# Editing a nanobody against a Penicillium Y3-like protein

The target is a glycan binding protein Y3-like domain-containing protein from Penicillium.

Target sequence: MQISHLFTALLAMGLVSATPTEEAQIEERSCSGGKKWGDNRNVAIDHAGRWCSGNGGSEGYRAGQTKYGCYNLQFGNNKAEFWIQRKATTGGSLTSSQCNAYMQEQINNCERGGSGERNGWYFRADVNAGRCS

Starting nanobody, numbered sequentially along the chain: QVQLQESGGGLVQPGGSLRLSCAASGSVSHKEFTGWYRQTPGNQRELVATIFHRDGTNYADSLKGRFTISRENAENTVYLQMNSLKPEDTAIYYCKYEKPRSPHKLYDYWGQGTQVTVSS

Here is the predicted structure of the unmutated complex.
């Protein structure tokens, strides 16, 4: 029995997600193979913050919608690519804080990037060779 | 430019199975999302499943366990295996490919659709 759906405890109090079955944060995590974040890890975290704060990663999603961000990294000829998808048949919305938490979870817990899902959301952060288009 | 060609739709009895195929050509990458959506008359297209690379799969919650999306390694073909089909699965199924258009925007390419009909 795996657990995954959740409350984010905020002093704001009204924003925690209910966990109806207390499966808590039912979460499938898949770490990528390939390049490591390496010295770029903190650069990627900073870029995830920018993406999630008014540059595409937060706010409203239509049912099934994917939003994407790409940022060139500091070290090597590498880039960070971010995806969040609303995987439900209904729309949803993410705060900047939720968006950041989702992205940082992948950047910090997967050496080479990765993906996860939670509460009707799919999210991915990858490190790849090359520059953003 | 991406061209998508769906196949595999048809008429099937409740409880039956179908396997849909989406062949993609043009400027495609396994590191871009491909997926299946479906549409009934008078409604918007709804998510069925998506795949990123070989194993970054995502499903509509209500379809998890009955439908499986997969991709062949050497091919630009994505499959949707549909099992335990029910009349409410009757719809036109569309393949979609999402391609980065700029650093923060995706462009959607769609196939022509394939009809799946589940009836007694």

Every structure here, and every gain, loss or tie in binding, is a computational estimate rather than a measurement.

## Round 1: Lys105Thr

Does Lys105Thr leave predicted binding unchanged? No, it goes up. This CDR3 position of the binder only grazes the target's Tyr68, whether as a long, charged lysine or a small, neutral threonine, so the contacts do not explain the gain. The edit is carried forward.

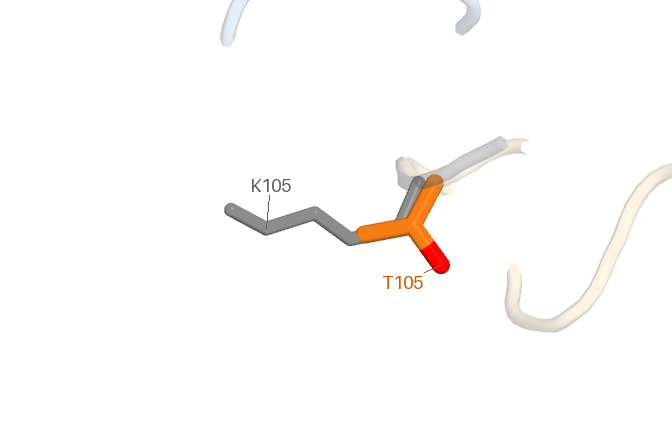
Lys105Thr, with no target residue close enough to draw; close-ups show the old side chain in gray, the new one in orange and target residues in blue. The close-ups each come from a single predicted structure, whose polar contacts are dashed; the text counts only contacts that most of the models share.

## Round 2: Phe33Leu, Phe52Met and Arg101Leu

Do Phe33Leu, Phe52Met and Arg101Leu leave predicted binding intact? No, they impair it severely, and the binder can no longer be placed with confidence. Before the edits, Phe33 in CDR1 rests against the target's Trp83 and Tyr122, and Phe52 in CDR2 against Trp83 and Arg124. Arg101 in CDR3 has no lasting partner. Removing both rings from around Trp83 may be the cause, but no edit is isolated. All are discarded.

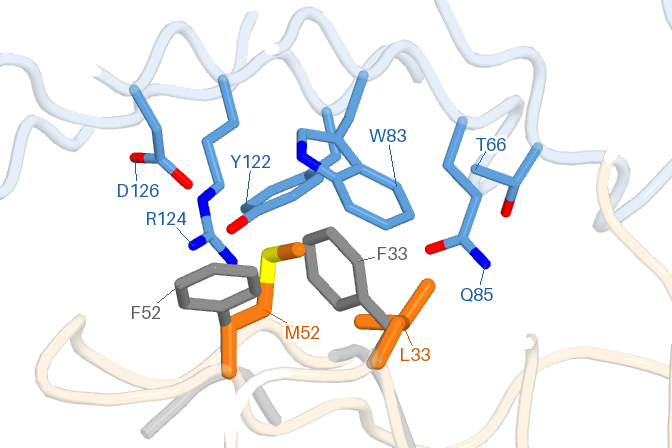
Phe52Met and Phe33Leu, with target residues including Trp83, Tyr122 and Arg124.

## Round 3: Phe33Leu

Is the version with Phe33Leu alone a better binder than the running best? No, it is predicted to be poorer. Leucine keeps the target's Trp83 but trades Tyr122 for Thr66. The binder's Phe52 takes over Tyr122, and its Arg54 gains a hydrogen bond to the target's Asn128. However, the binder loses its hydrogen bonds from Lys31 to Asn128 and from Glu98 to Thr66. In this setting the smaller side chain seems to cost more than the rearrangement returns, and Phe33 stays.

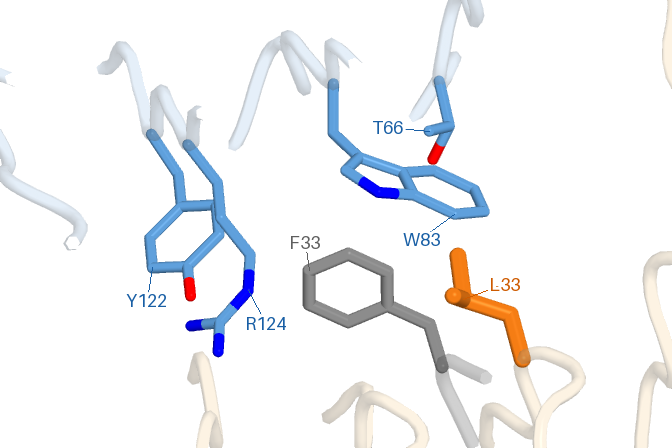
Phe33Leu, with the target's Thr66, Trp83, Tyr122 and Arg124.

## Round 4: Asn58Thr, Ser102Gly and His104Phe

Do Asn58Thr, Ser102Gly and His104Phe reduce predicted binding? No, they increase it. In CDR3, Phe104 gives up histidine's hydrogen bond to the target's Tyr71, but still lies against Gly69 and Tyr71 and now reaches Trp51 and Asn55. A nonpolar ring plausibly suits this partly aromatic patch.

In CDR2, Thr58 keeps the hydrogen bond to the target's Gln85 and the packing against Lys87 and Tyr122, losing the hydrogen bond to Lys87. Binder position 102 only brushes Tyr68 and Ser133 either way. The edits share the credit and all are kept.

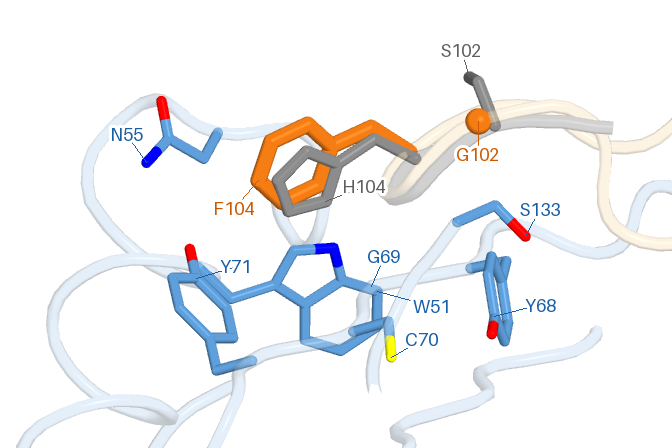
His104Phe and Ser102Gly, with target residues including Trp51, Asn55, Tyr68 and Tyr71.

## Round 5: Lys31Ser, Phe33Leu and Pro103Arg

Is the variant with Lys31Ser, Phe33Leu and Pro103Arg expected to bind more tightly than the running best? Yes, more tightly. In CDR1, position 31 switches its hydrogen bond from the target's Asn128 to Glu81, and Leu33 leaves Trp83 and Tyr122 for Thr66. Arg103 in CDR3 keeps proline's backbone hydrogen bond to the target's Cys70.

Elsewhere in the binder, Phe52 picks up Tyr122, while Arg54 forms a salt bridge with the target's Asp126 and a hydrogen bond to the Val127 backbone. These gains may outweigh the hydrogen bonds lost from binder Thr50 to Gln85 and Glu98 to Thr66. Phe33Leu was unfavorable alone, so either its context matters or its companions compensate. All three edits go forward.

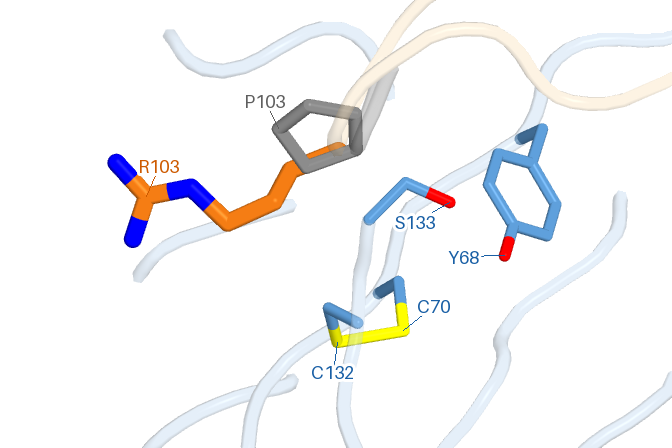
Pro103Arg, with the target's Tyr68, Cys70, Cys132 and Ser133.

## Round 6: Arg103Asp, Phe104Trp and Leu106Ile

Do Arg103Asp, Phe104Trp and Leu106Ile, all in CDR3, weaken the modelled interaction? Yes, greatly. Asp103 reverses a charge but retains the backbone bond to the target's Cys70. The bulkier Trp104 keeps Trp51 and Asn55, touches Gly56 and hydrogen-bonds to Tyr71, but no longer packs against Gly69 or Tyr71. Ile106 holds only Tyr68, where leucine also covers Thr66 and Trp83.

The binder also loses the links from its Arg54 to Asp126 and its Asp55 to Arg124. A poorer fit of the loop is a plausible cause, though the blame cannot be divided. None is kept.

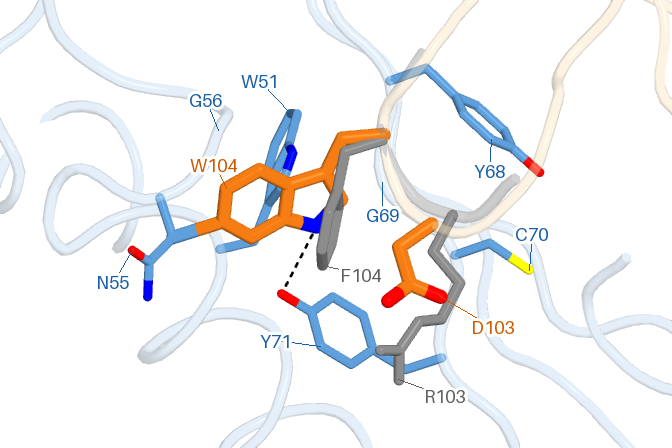
Phe104Trp and Arg103Asp, with target residues including Trp51, Asn55, Cys70 and Tyr71.

## Round 7: Tyr107Ser

Does Tyr107Ser leave predicted binding unchanged? Yes, about the same. Neither residue at this CDR3 position makes lasting contact with the target, which probably makes the ring dispensable. Elsewhere, the binder gains contacts with the target's Gln85 and Glu117 and loses links to Glu81, Arg124 and Asp126, with no net effect. The running best keeps Tyr107.

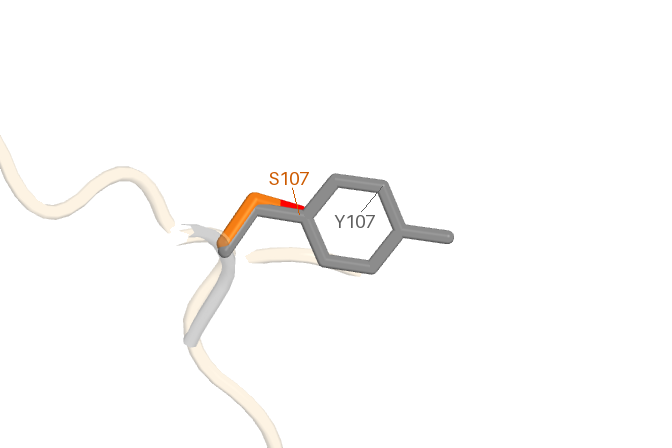
Tyr107Ser, with no target residue near enough to draw.

## Round 8: Ser31Asn, Asp55Gly and Thr58Ser

Do Ser31Asn, Asp55Gly and Thr58Ser leave predicted binding intact? No, they impair it. Asn31 touches the target's Glu81 without serine's hydrogen bond. Ser58 stays against Tyr122 but loses threonine's hydrogen bond to Gln85. Gly55 in CDR2 keeps the backbone bond to the target's Arg124, though it removes a negative charge beside that arginine.

Any of these could contribute. New contacts from the binder's Leu47 and Thr50 to Gln85, and Glu98 to Thr66, apparently fall short of compensating. The edits are dropped.

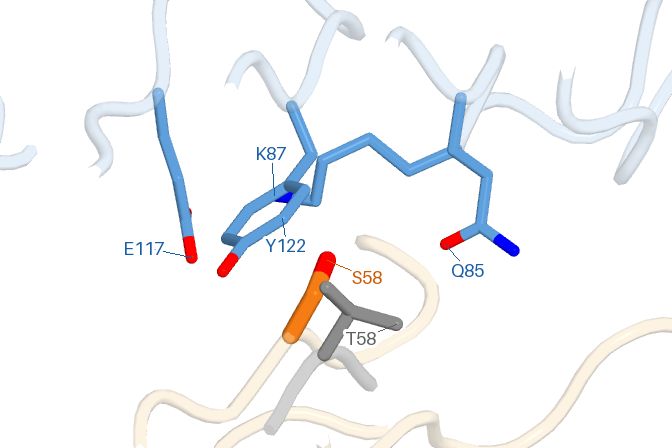
Thr58Ser, with the target's Gln85, Lys87, Glu117 and Tyr122.

## Round 9: Phe52Leu

Does Phe52Leu make a better binder than the running best? No, it is predicted to be far poorer. Phenylalanine spans the target's Trp83, Tyr122 and Arg124, whereas leucine misses Tyr122. The binder's Pro100 gains contact with Trp83, but links to the target's Glu81, Gly64 and Asp126 disappear. A broad, flat ring probably fits among these aromatic and arginine side chains in a way a branched chain cannot. Phe52 stays.

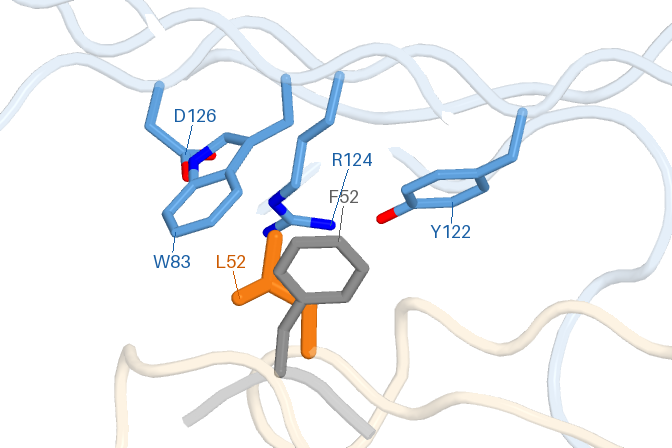
Phe52Leu, with the target's Trp83, Tyr122, Arg124 and Asp126.

## Round 10: Arg54Pro and Arg103Val

Do Arg54Pro and Arg103Val reduce predicted binding? Yes, sharply. Arg54 in CDR2 sits near the like-charged Arg124 of the target, yet forms a salt bridge with Asp126 and hydrogen bonds to Asn128 and the backbones of Gly33 and Val127. Proline offers neither charge nor donors and merely grazes Arg124. Val103 preserves the backbone bond to the target's Cys70. Losing the Arg54 network is the likelier cause, though it is not tested alone. Both edits are set aside.

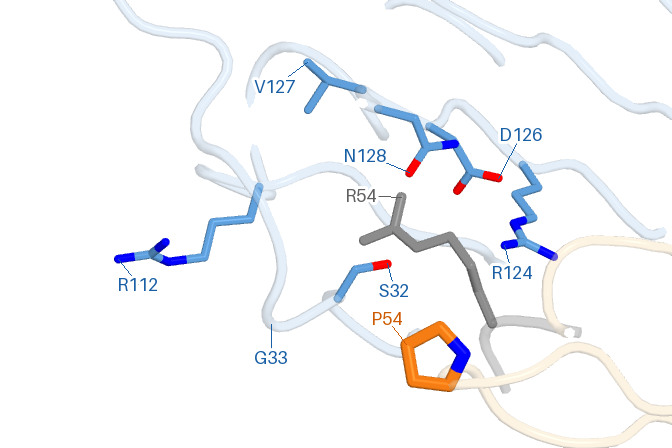
Arg54Pro, with target residues including Gly33, Arg124, Asp126, Val127 and Asn128.

## Round 11: Arg54Gln and Phe104Ile

Is the variant with Arg54Gln and Phe104Ile expected to bind more tightly than the running best? No, far less tightly. Glutamine can donate hydrogen bonds, but it is shorter than arginine and uncharged, and it finds no stable partner. Ile104 retains only the target's Asn55, losing Trp51, Gly69 and Tyr71. The binder's Asp55 also loses its backbone bond to Arg124. Two separate patches suffer at once, so either edit could be responsible. Neither is kept.

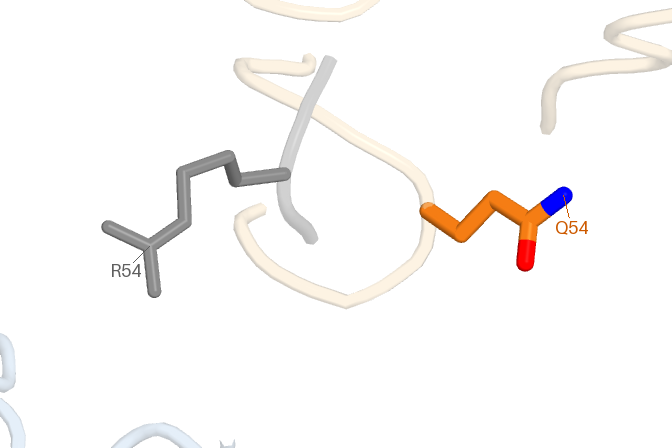
Arg54Gln, with the old binder laid onto the new pose and no target residue close enough to draw.

## Round 12: Phe52Glu, Gly56Ile and Arg103Tyr

Do Phe52Glu, Gly56Ile and Arg103Tyr weaken the modelled interaction? Yes, they weaken it. Glu52 leaves the target's Trp83, but hydrogen-bonds to Ser115 and Tyr122 and forms a salt bridge with Arg124. In CDR2, Gly56 only skims Tyr122 and Arg124, whereas Ile56 rests on the target's Ser30. Tyr103 keeps the Cys70 backbone bond and adds packing against Cys132 and Ser133.

Among other shifts, the binder loses links to the target's Gly64, Thr66 and Glu81. The new polar bonds may replace only part of what the Phe52 ring provides, though the other edits cloud that reading. The running best stands.

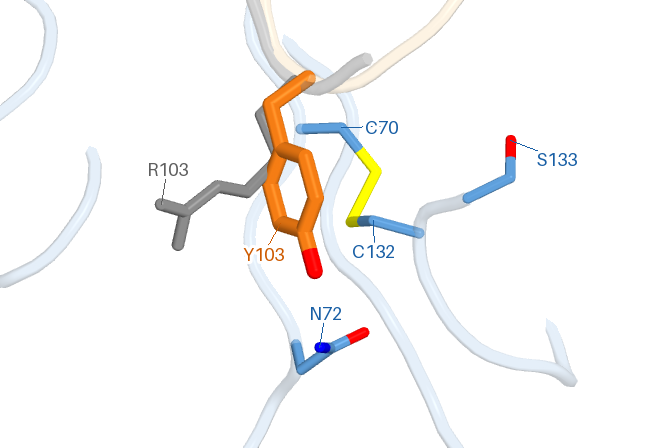
Arg103Tyr, with the target's Cys70, Asn72, Cys132 and Ser133.

## Round 13: Glu32Gly and Arg101Ser

Do Glu32Gly and Arg101Ser leave predicted binding unchanged? No, it goes up. Neither Glu32 in CDR1 nor Arg101 in CDR3 has a lasting target partner. Afterwards Gly32 just brushes the target's Trp83, and Ser101 still has none. Elsewhere, the binder's Thr50 regains its hydrogen bond to Gln85, and Thr58 packs against that same residue. Trimming unused charged side chains may let the binder settle better, but any such effect is indirect. Both edits are carried forward.

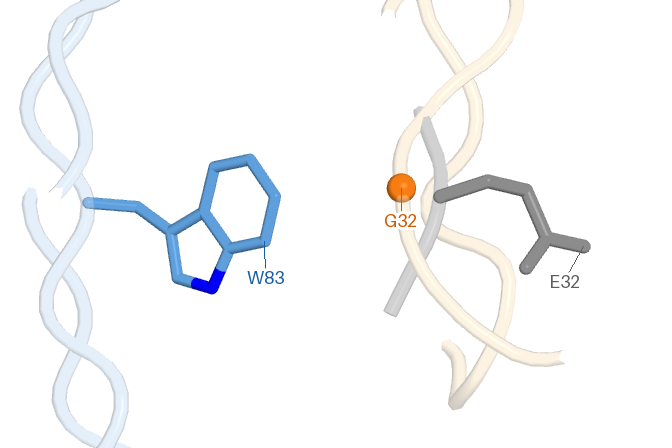
Glu32Gly, with the target's Trp83.

## Round 14: Glu98Leu

Does Glu98Leu leave predicted binding intact? Yes, essentially untouched. Both side chains at this CDR3 position make only marginal contact with the target's Thr66, so their chemistry seems to matter little. The binder's Pro100 gains Trp83, while its Arg54 moves away from Arg124 and loses the Asp126 salt bridge. That bridge alone therefore seems not to be decisive. Glu98 stays.

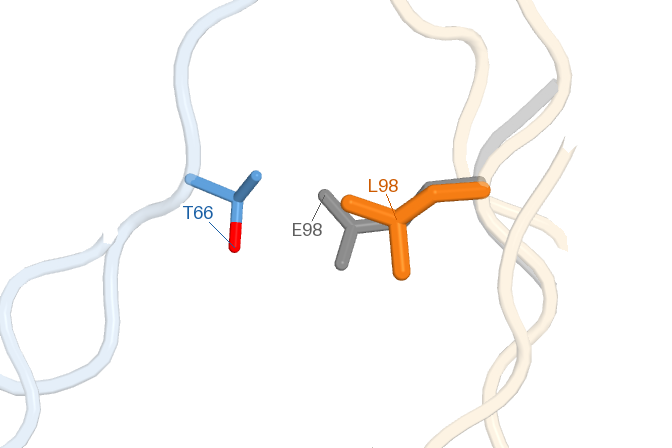
Glu98Leu, with the target's Thr66.

## Round 15: Phe52Leu

With Gly32 and Ser101 now in place, does Phe52Leu make a better binder than the running best? No, the prediction is again far poorer. Leucine keeps the target's Trp83 and Arg124 but misses Tyr122. The binder's Pro100 again gains Trp83, while its Leu47 loses Gly64, Asp55 loses its backbone bond to Arg124, and Thr58 packs against Gln85 no longer. The same result in two backgrounds suggests that hydrophobicity alone cannot replace the ring. Phe52 is retained.

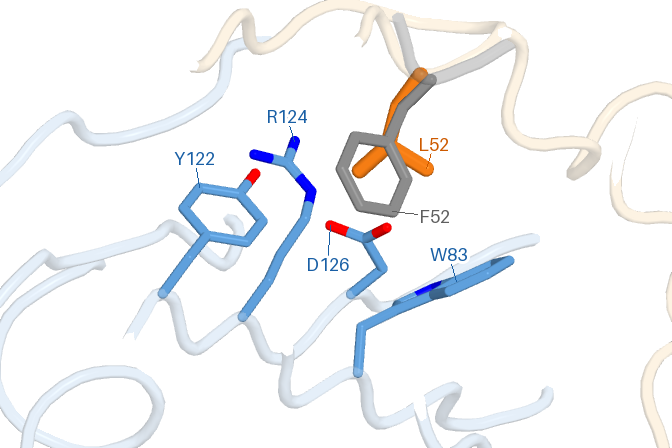
Phe52Leu, with Trp83, Tyr122, Arg124 and Asp126 of the target.

## Round 16: Tyr59Ile

Does Tyr59Ile reduce predicted binding? No, it holds about level. This CDR2 residue hydrogen-bonds to the target's Lys87 through its backbone, which isoleucine does too, so the side chain probably matters little. The binder's Leu47 gains contact with Gln85, and its Asp61 comes near the target's like-charged Glu117. The edit is not adopted.

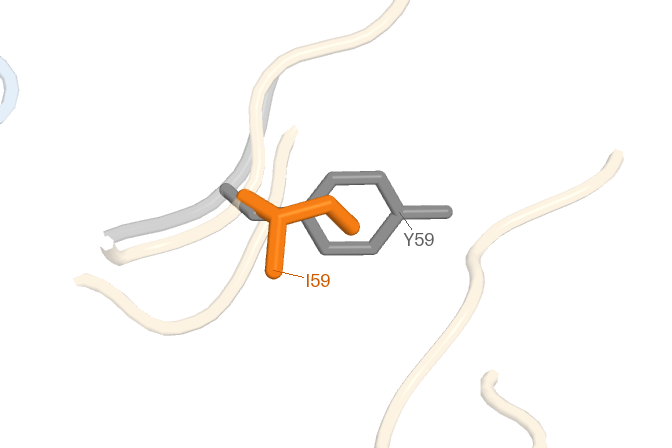
Tyr59Ile, with no target residue within drawing range.

## The design and its target

The overall best is the design from round 13, carrying Lys31Ser, Glu32Gly, Phe33Leu, Asn58Thr, Arg101Ser, Ser102Gly, Pro103Arg, His104Phe and Lys105Thr. It is predicted to bind far better than the start, with a confidently modelled interface.

Final sequence: QVQLQESGGGLVQPGGSLRLSCAASGSVSHSGLTGWYRQTPGNQRELVATIFHRDGTTYADSLKGRFTISRENAENTVYLQMNSLKPEDTAIYYCKYEKPSGRFTLYDYWGQGTQVTVSS

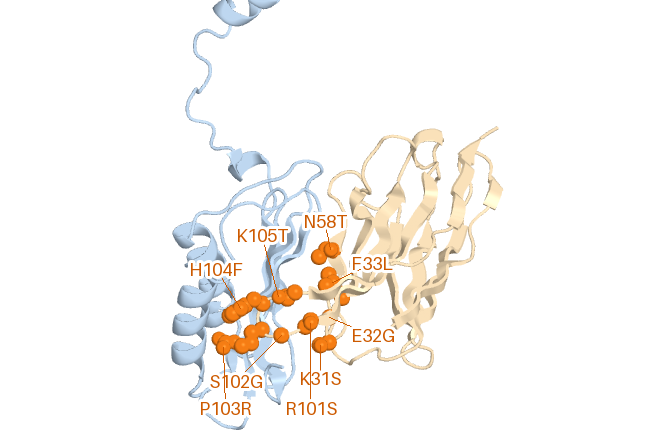
The final complex, with the target in pale blue, the binder in pale orange and the side chains that differ from the start as orange spheres.

The predictions most clearly favor phenylalanine at binder position 52, spanning the target's Trp83, Tyr122 and Arg124. On evidence from combined edits, they also favor a long, positive arginine at 54 by Asp126 and Asn128, and phenylalanine at 104 against Trp51, Asn55, Gly69 and Tyr71. Leucine at 106 covers Thr66, Tyr68 and Trp83, and threonine at 58 supplies a hydrogen bond to Gln85.

In the final model, the binder's Asp55 and Asp61 pair with the target's Arg124 and Lys87, and Thr50 also bonds to Gln85. Binder positions 59 and 103 contribute backbone bonds that survive every substitution tried. Small, uncharged residues accompany predicted gains at 31, 32, 101, 102 and 105, while 98 and 107 tolerate the changes tested.

The predictions argue against replacing the ring at 52, against edits that include shortening Arg54 or reshaping 104 and 106, and against introducing Leu33 on its own into a design close to the start.